# Swapping side chains on a nanobody against a YrhA family protein

The target was a YrhA family protein from Archangiaceae.

Target sequence: MTIMSSISGADAYKPFLEQIAVSARKYGEGLQSPCEPESVADLQLRAREQLGAELPPGYAEFLSLHNGLDWDGLVIYSCTTVPIVGHEDRFIEGFVESNLGYRDNDRMKRFLVLGDSDMYLYVYEAQAREFSVIDRVSLDRHEVFATFEEMLAAALRTRVE

Starting nanobody, numbered sequentially along the chain: QVQLQESGGGLVQAGGSLRLSCAASGGNIRIYVFGWFRQAPGKEREFVAASYSNDGTTYYADSVRGRFTISRDNAKNTVYLEMNSLKPEDTAVYYCAARHLGSGRRRRIDDYDFWGQGTQVTVSS

The predicted pose of the binder on its target:
Amino acid sequence: MTIMSSISGADAYKPFLEQIAVSARKYGEGLQSPCEPESVADLQLRAREQLGAELPPGYAEFLSLHNGLDWDGLVIYSCTTVPIVGHEDRFIEGFVESNLGYRDNDRMKRFLVLGDSDMYLYVYEAQAREFSVIDRVSLDRHEVFATFEEMLAAALRTRVE
Amino acid sequence: QVQLQESGGGLVQAGGSLRLSCAASGGNIRIYVFGWFRQAPGKEREFVAASYSNDGTTYYADSVRGRFTISRDNAKNTVYLEMNSLKPEDTAVYYCAARHLGSGRRRRIDDYDFWGQGTQVTVSS
């Protein structure tokens, strides 16, 4: 009998972010600062107005810890498009802005894209209530997750070892 | 695909001001990062300013910080560069550039896909 772990919420990914923070400090870098609560509330409003969607479950909690992420090829989108801590010549794309851009392609309208890497998009499908890693070109599924926290933890695990 | 047309260049005396316009068509400016670049005769093209998003932050090269301001007008689908306290060293062809958000490419302020043809700014004396 397969037993699924009961690690839930941000505890699934926080240990990996702590390892990343340690590594980043060695190079004068750091994780993004938390979104202000007002910025998260504004993001929820903009997602409803411009995307016709609620924020994916678990995503607002992540933003309350860090306003996006750019680490080892993994990007998780931010409340708004902002410069990267320590690298003002680089930026993280805002969640609403990115999704408006992806949706120039009608096939992307069923997704809320939470982030990307070289080969993959990290998405949520509200009707299925599923998180997925999909090929950014073919849109074929590579892996499916029940929660944002599990998807993020899986993506980070390969980037701290 | 977005298309960009600069205007507003010209001849101005040192200490003067100009406002450059970058009219965008074929795409909504809200889903693009915009940059201004310039190229003086015999020199490499150099970064001047970037606007990350409509309500996002801006970034300026040190040589223009405090004198130049990048801004947007959604109603006109146009991006501006307000240039004040102009110096002869600011003489160059100025280019507007754009990068589509959600493109999945590296997110650098100097990496743009769409470019205007440029507008000449000449600062005399």

Every structure and binding change here is a computational prediction, not a laboratory observation.

1. Y52M, G102K and G104Y together made what was likely a far poorer binder than the starting design. Y52 had rested against the target's T81, P83 and F91, G102 had hydrogen-bonded through its backbone to target E93, and G104 had grazed target Y102 and R136. The mutant could not be placed reliably, and no single swap could be blamed.

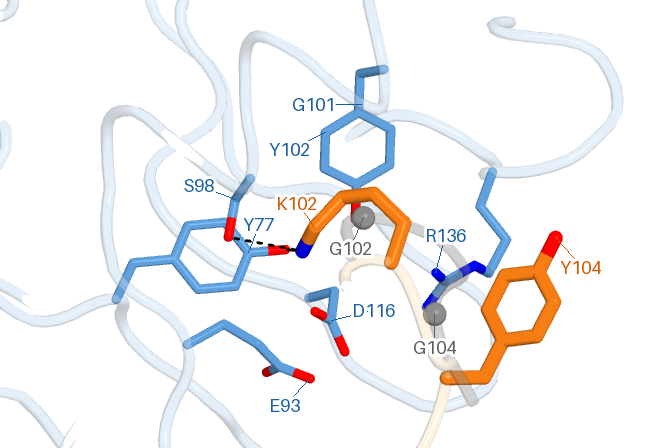
G102K and G104Y near target E93, Y102 and R136, with old side chains in gray, new ones in orange and target residues in blue. Throughout, dashed lines are the polar contacts of just the one model drawn; some don't hold up in repeat predictions, and the text doesn't count them.

2. Where H100K and I109V were made, predicted affinity climbed, and this mutant became the incumbent. H100 had leaned on target G101, whereas the longer, positively charged lysine formed a salt bridge with target D104. V109 kept the isoleucine's packing and backbone hydrogen bond with target D89. The new charge pair seemed the likelier cause, though the swaps were not tested apart.

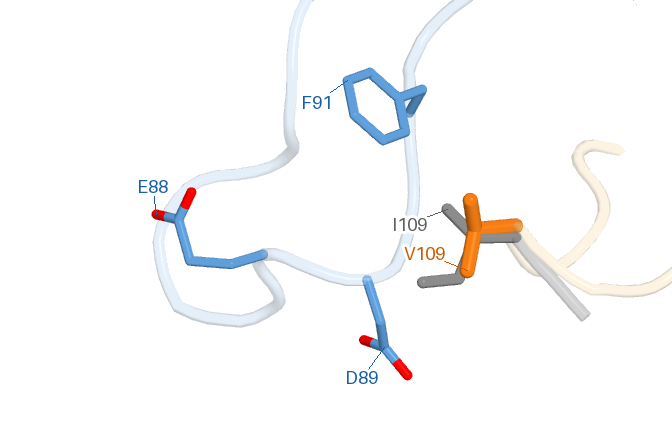
I109V beside target E88, D89 and F91.

3. As a result of Y112M, a great deal of predicted affinity was gained, and the swap was kept. Neither side chain held a steady contact with the target, so direct contacts did not explain it. Elsewhere, binder R30 and Y59 picked up target L100 and D89 respectively, while binder S53 eased off target E97, suggesting an indirect effect on how the loops sat.

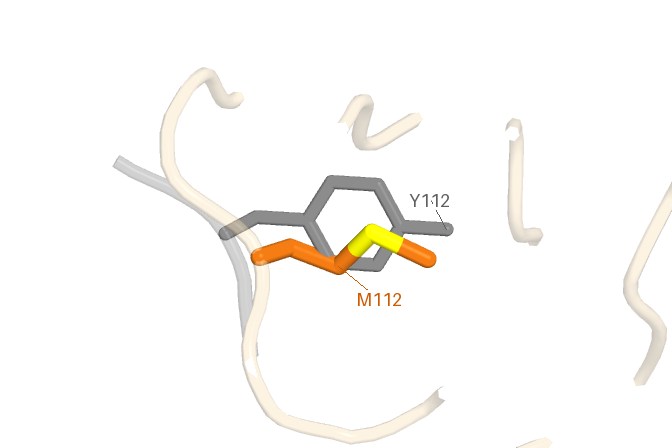
Y112M, with no target residue close enough to draw.

4. The call for R107F was that predicted binding was sharply down. The arginine had formed salt bridges with target E93 and D116, lain against F91 and E93, and paired its backbone with that of F91. The mutant had no dependable pose. Presumably an uncharged ring could not replace a positive charge between two acidic side chains.

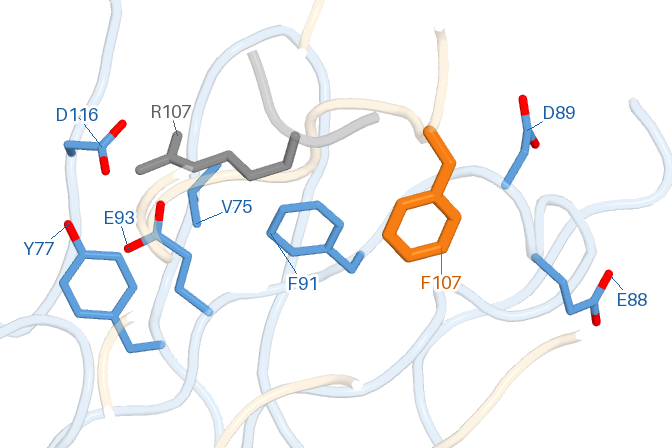
R107F laid onto the earlier design's pose, near target F91, E93 and D116.

5. The G102Y mutant was predicted to bind the target much worse. Glycine's backbone had hydrogen-bonded to target E93, and with tyrosine no convincing complex emerged. This stretch of CDR3, the third binding loop, may have needed glycine's small size or its unusual backbone freedom.

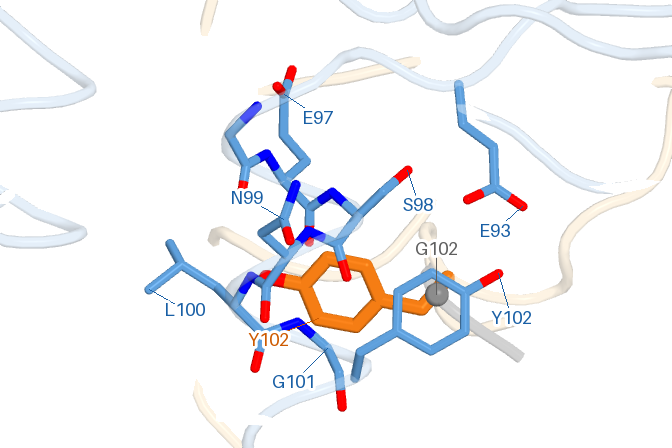
G102Y laid onto the earlier design's pose, among target E93, S98, G101 and Y102.

6. Y52S, G102P and V109I strongly disfavored binding in the model. Serine kept only target T81, giving up the tyrosine's contacts with P83 and F91 and its hydrogen bond to the E88 backbone. Proline, which has no backbone NH, touched target S98, G101 and Y102 but lost the bond to E93, although binder S103 now bonded there. I109 retained the backbone link to target D89. The losses at 52 and 102 were both plausible culprits.

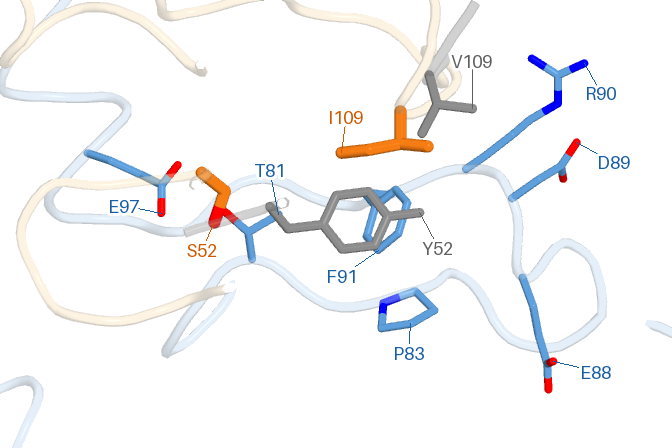
Y52S and V109I with target T81, P83, D89 and F91.

7. Y52L and D55E gave what was likely a poorer binder than the incumbent. Leucine held on to target T81 and F91 but lost P83 and the bond to E88. D55 had hydrogen-bonded to target T80, while the longer glutamate merely brushed R46 and E97. Binder R108 also ended up near target R90, a possible repulsion between positive charges.

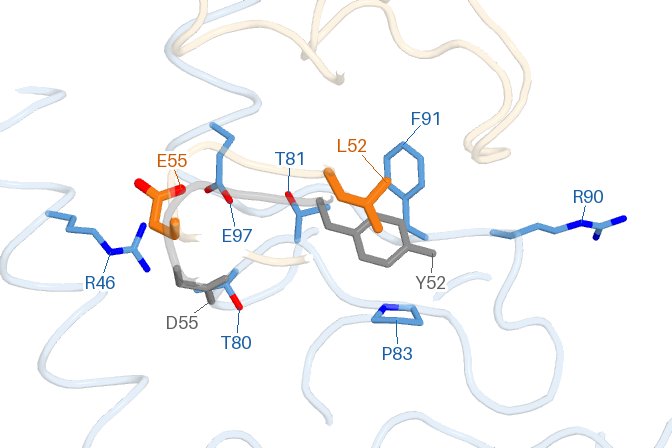
Y52L and D55E near target R46, T80, T81, P83 and F91.

8. With R30I, Y52L and S53N made, computed affinity rose, and all three swaps were carried forward. This time L52 nestled against target T81, V82, P83 and F91. N53 hydrogen-bonded to the backbone of target T81, a residue the serine had hardly reached, while I30 only skimmed target L100, where arginine had packed. Since Y52L had also appeared in a losing mutant, its value may have depended on its neighbors, with N53 perhaps helping to seat it.

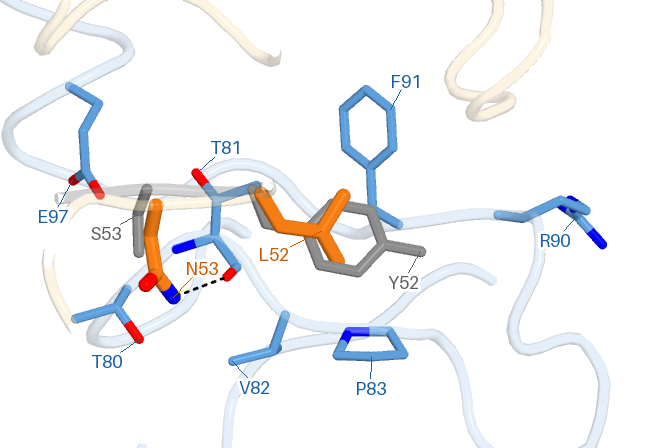
Y52L and S53N alongside target T81, V82, P83 and F91.

9. As a result of L52K, G102L and R107K, much of the expected affinity was lost. No trustworthy pose remained to inspect. The swaps had put a charge where leucine met target P83 and F91, added bulk at the glycine bonded to target E93, and replaced the arginine bridging target E93 and D116. Any of these could have hurt.

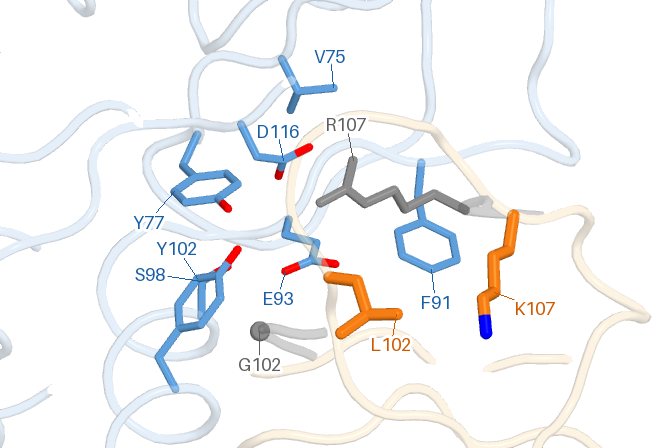
R107K and G102L laid onto the earlier design's pose, near target F91, E93 and D116.

10. For V33W, N53L and Y59H, the prediction was that binding was far down. Tryptophan kept valine's contact with target F91 and added a hydrogen bond to E93. However, leucine could not make asparagine's bond to the target's T81 backbone, and histidine left target E88 and D89 for F91. Binder L52 also came away from target V82 and P83, so the losses apparently outweighed the new bond.

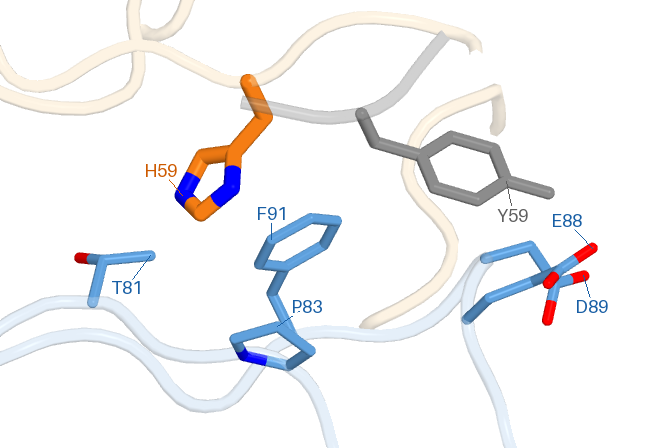
Y59H with target E88, D89 and F91.

11. The L101K mutant bound the target worse, according to the model. Leucine had touched target F91, E93 and E97. Lysine kept only the glutamates and formed a salt bridge with neither. Binder V33 lost target F91, and L52 lost target V82 and P83. Despite its acidic neighbors, this position seemed better served by leucine's nonpolar fit against F91.

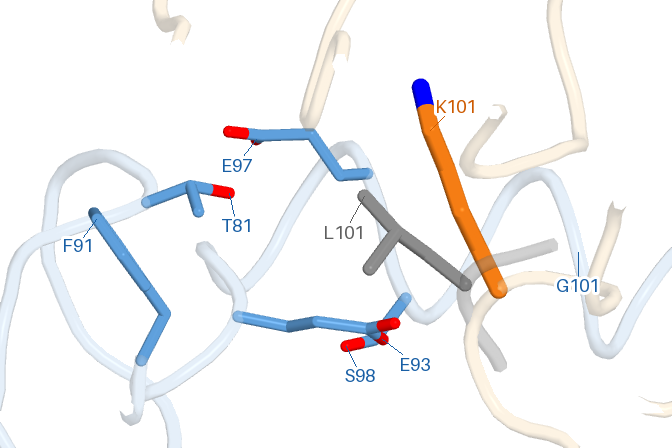
L101K beside target F91, E93 and E97.

12. I31T and L101F were predicted to disfavor binding. Threonine still rested on target L100, but phenylalanine, like lysine before it, kept target E93 and E97 while missing F91. Binder L52 again slid off target V82 and P83. This suggested that shape mattered at 101 as well as greasiness, although I31T may have contributed.

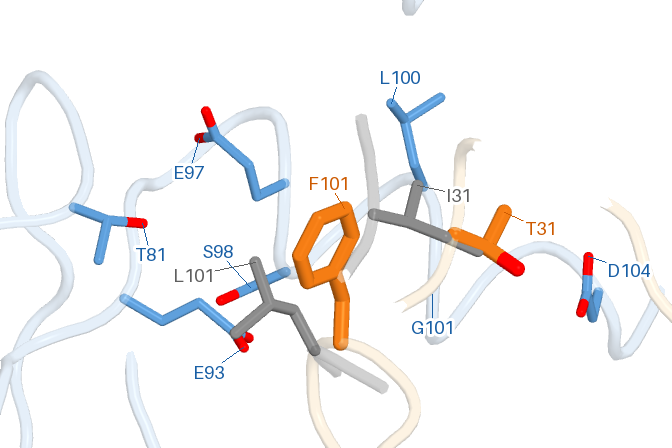
L101F and I31T near target E93, E97 and L100.

13. N53H, T57P and R108I produced what was likely a much weaker binder than the incumbent. Histidine traded the bond to the target's T81 backbone for hydrogen bonds with the T81 and E97 side chains. Position 57 moved from target P83 to T81, and position 108 exchanged a salt bridge with target D89 for contact with F91. The whole pose shifted, and binder V33 lost target F91 while L52 lost target V82 and P83, which may have cost more than the new contacts repaid.

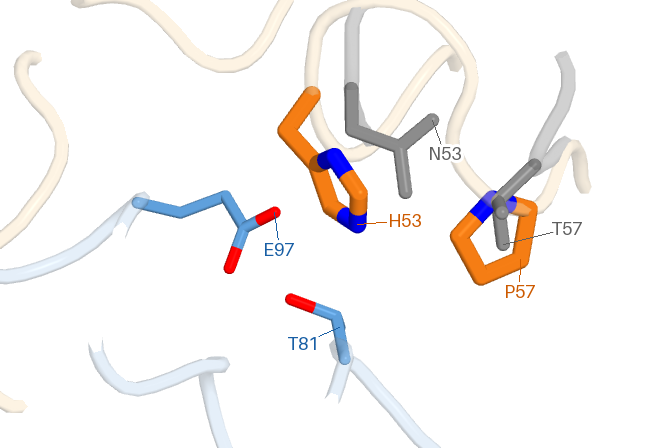
N53H and T57P near target T81 and E97, with the old binder laid onto the new pose.

14. Where K100N was made, modelled affinity slipped. Lysine had formed a salt bridge with target D104 and a hydrogen bond to the G101 backbone, whereas the shorter, neutral asparagine made no lasting contact. This lone swap supported the idea that reach and positive charge mattered here.

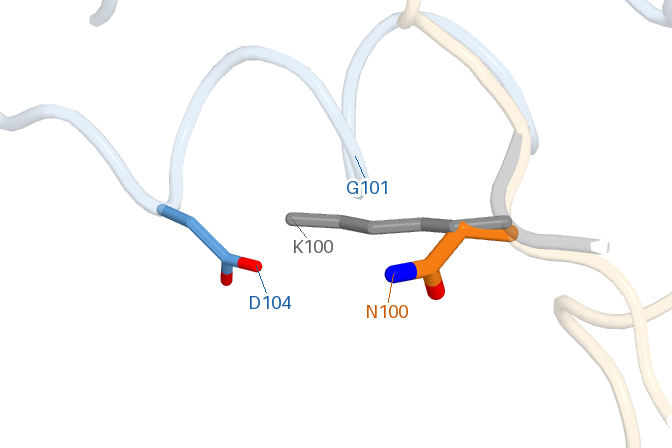
K100N with target G101 and D104.

15. As a result of L52V, Y59R and L101G, predicted affinity fell steeply. Both leucines had pressed on target F91, and Y59 had lain against target E88 and D89. Stripping away so much packing surface was a plausible cause, but the mutant's placement was too uncertain to confirm it.

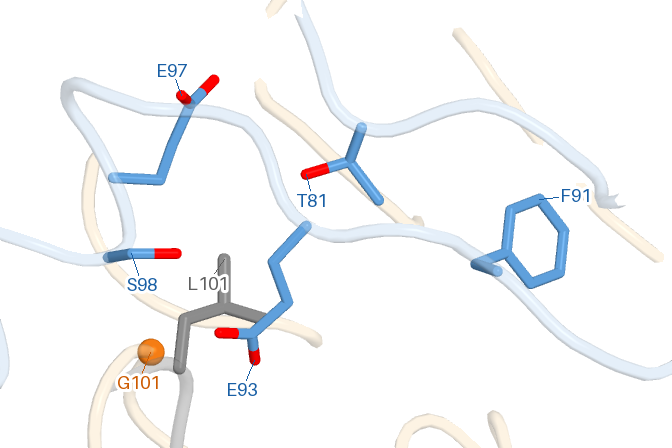
L101G near target F91, E93 and E97.

16. The call for I29F, D55E and S103T was that predicted binding was up, making this mutant the incumbent. Position 29 had no steady target contact before or after, and 103 remained at the fringe, near target R136. E55 settled against target T80, which aspartate had only grazed, but also approached the like-charged D42. The contacts offered no clear explanation, and D55E had earlier been part of a loss.

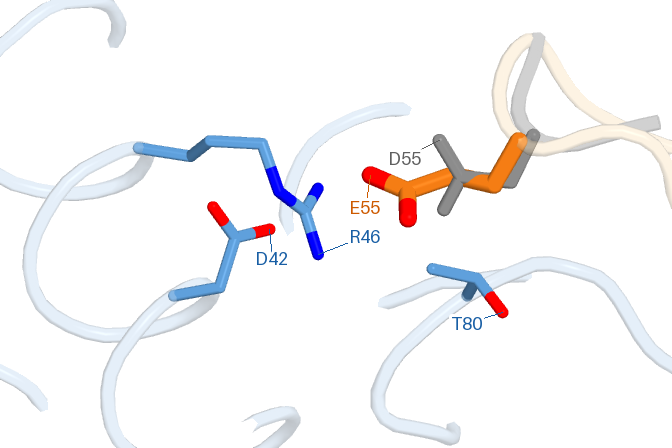
D55E with target D42, R46 and T80.

That mutant was the best design overall, predicted to bind far better than the start, with a confidently modelled interface. It carried I29F, R30I, Y52L, S53N, D55E, H100K, S103T, I109V and Y112M.

Final sequence: QVQLQESGGGLVQAGGSLRLSCAASGGNFIIYVFGWFRQAPGKEREFVAASLNNEGTTYYADSVRGRFTISRDNAKNTVYLEMNSLKPEDTAVYYCAARKLGTGRRRRVDDMDFWGQGTQVTVSS

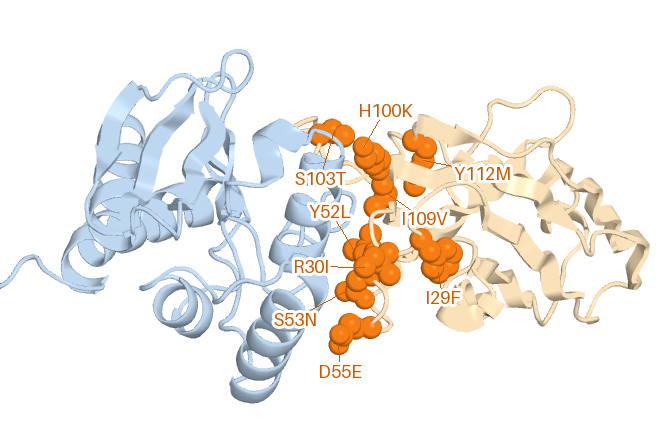
The whole final complex, with the target in pale blue, the binder in pale orange and side chains that differ from the start as orange spheres.

The predictions favored a CDR3 that met the target's acids with long, positive side chains: R107 for target E93 and D116, and K100 for target D104. They also favored glycine at 102, its backbone bonded to target E93, while the backbones of 107 and 109 paired with target F91 and D89.

Around target F91, the preference was for modest aliphatic side chains, namely binder V33, L52 and L101. L52 did best when it also covered target V82 and P83, with N53 bonded to the target's T81 backbone and Y59 against target E88 and D89. Methionine was strongly favored over tyrosine at 112, despite making no steady target contact.

The changes to avoid, by these predictions, were enlarging G102, removing the charge at 100 or 107, replacing L101, and adding new contacts at the expense of the packing on target V82, P83 and F91.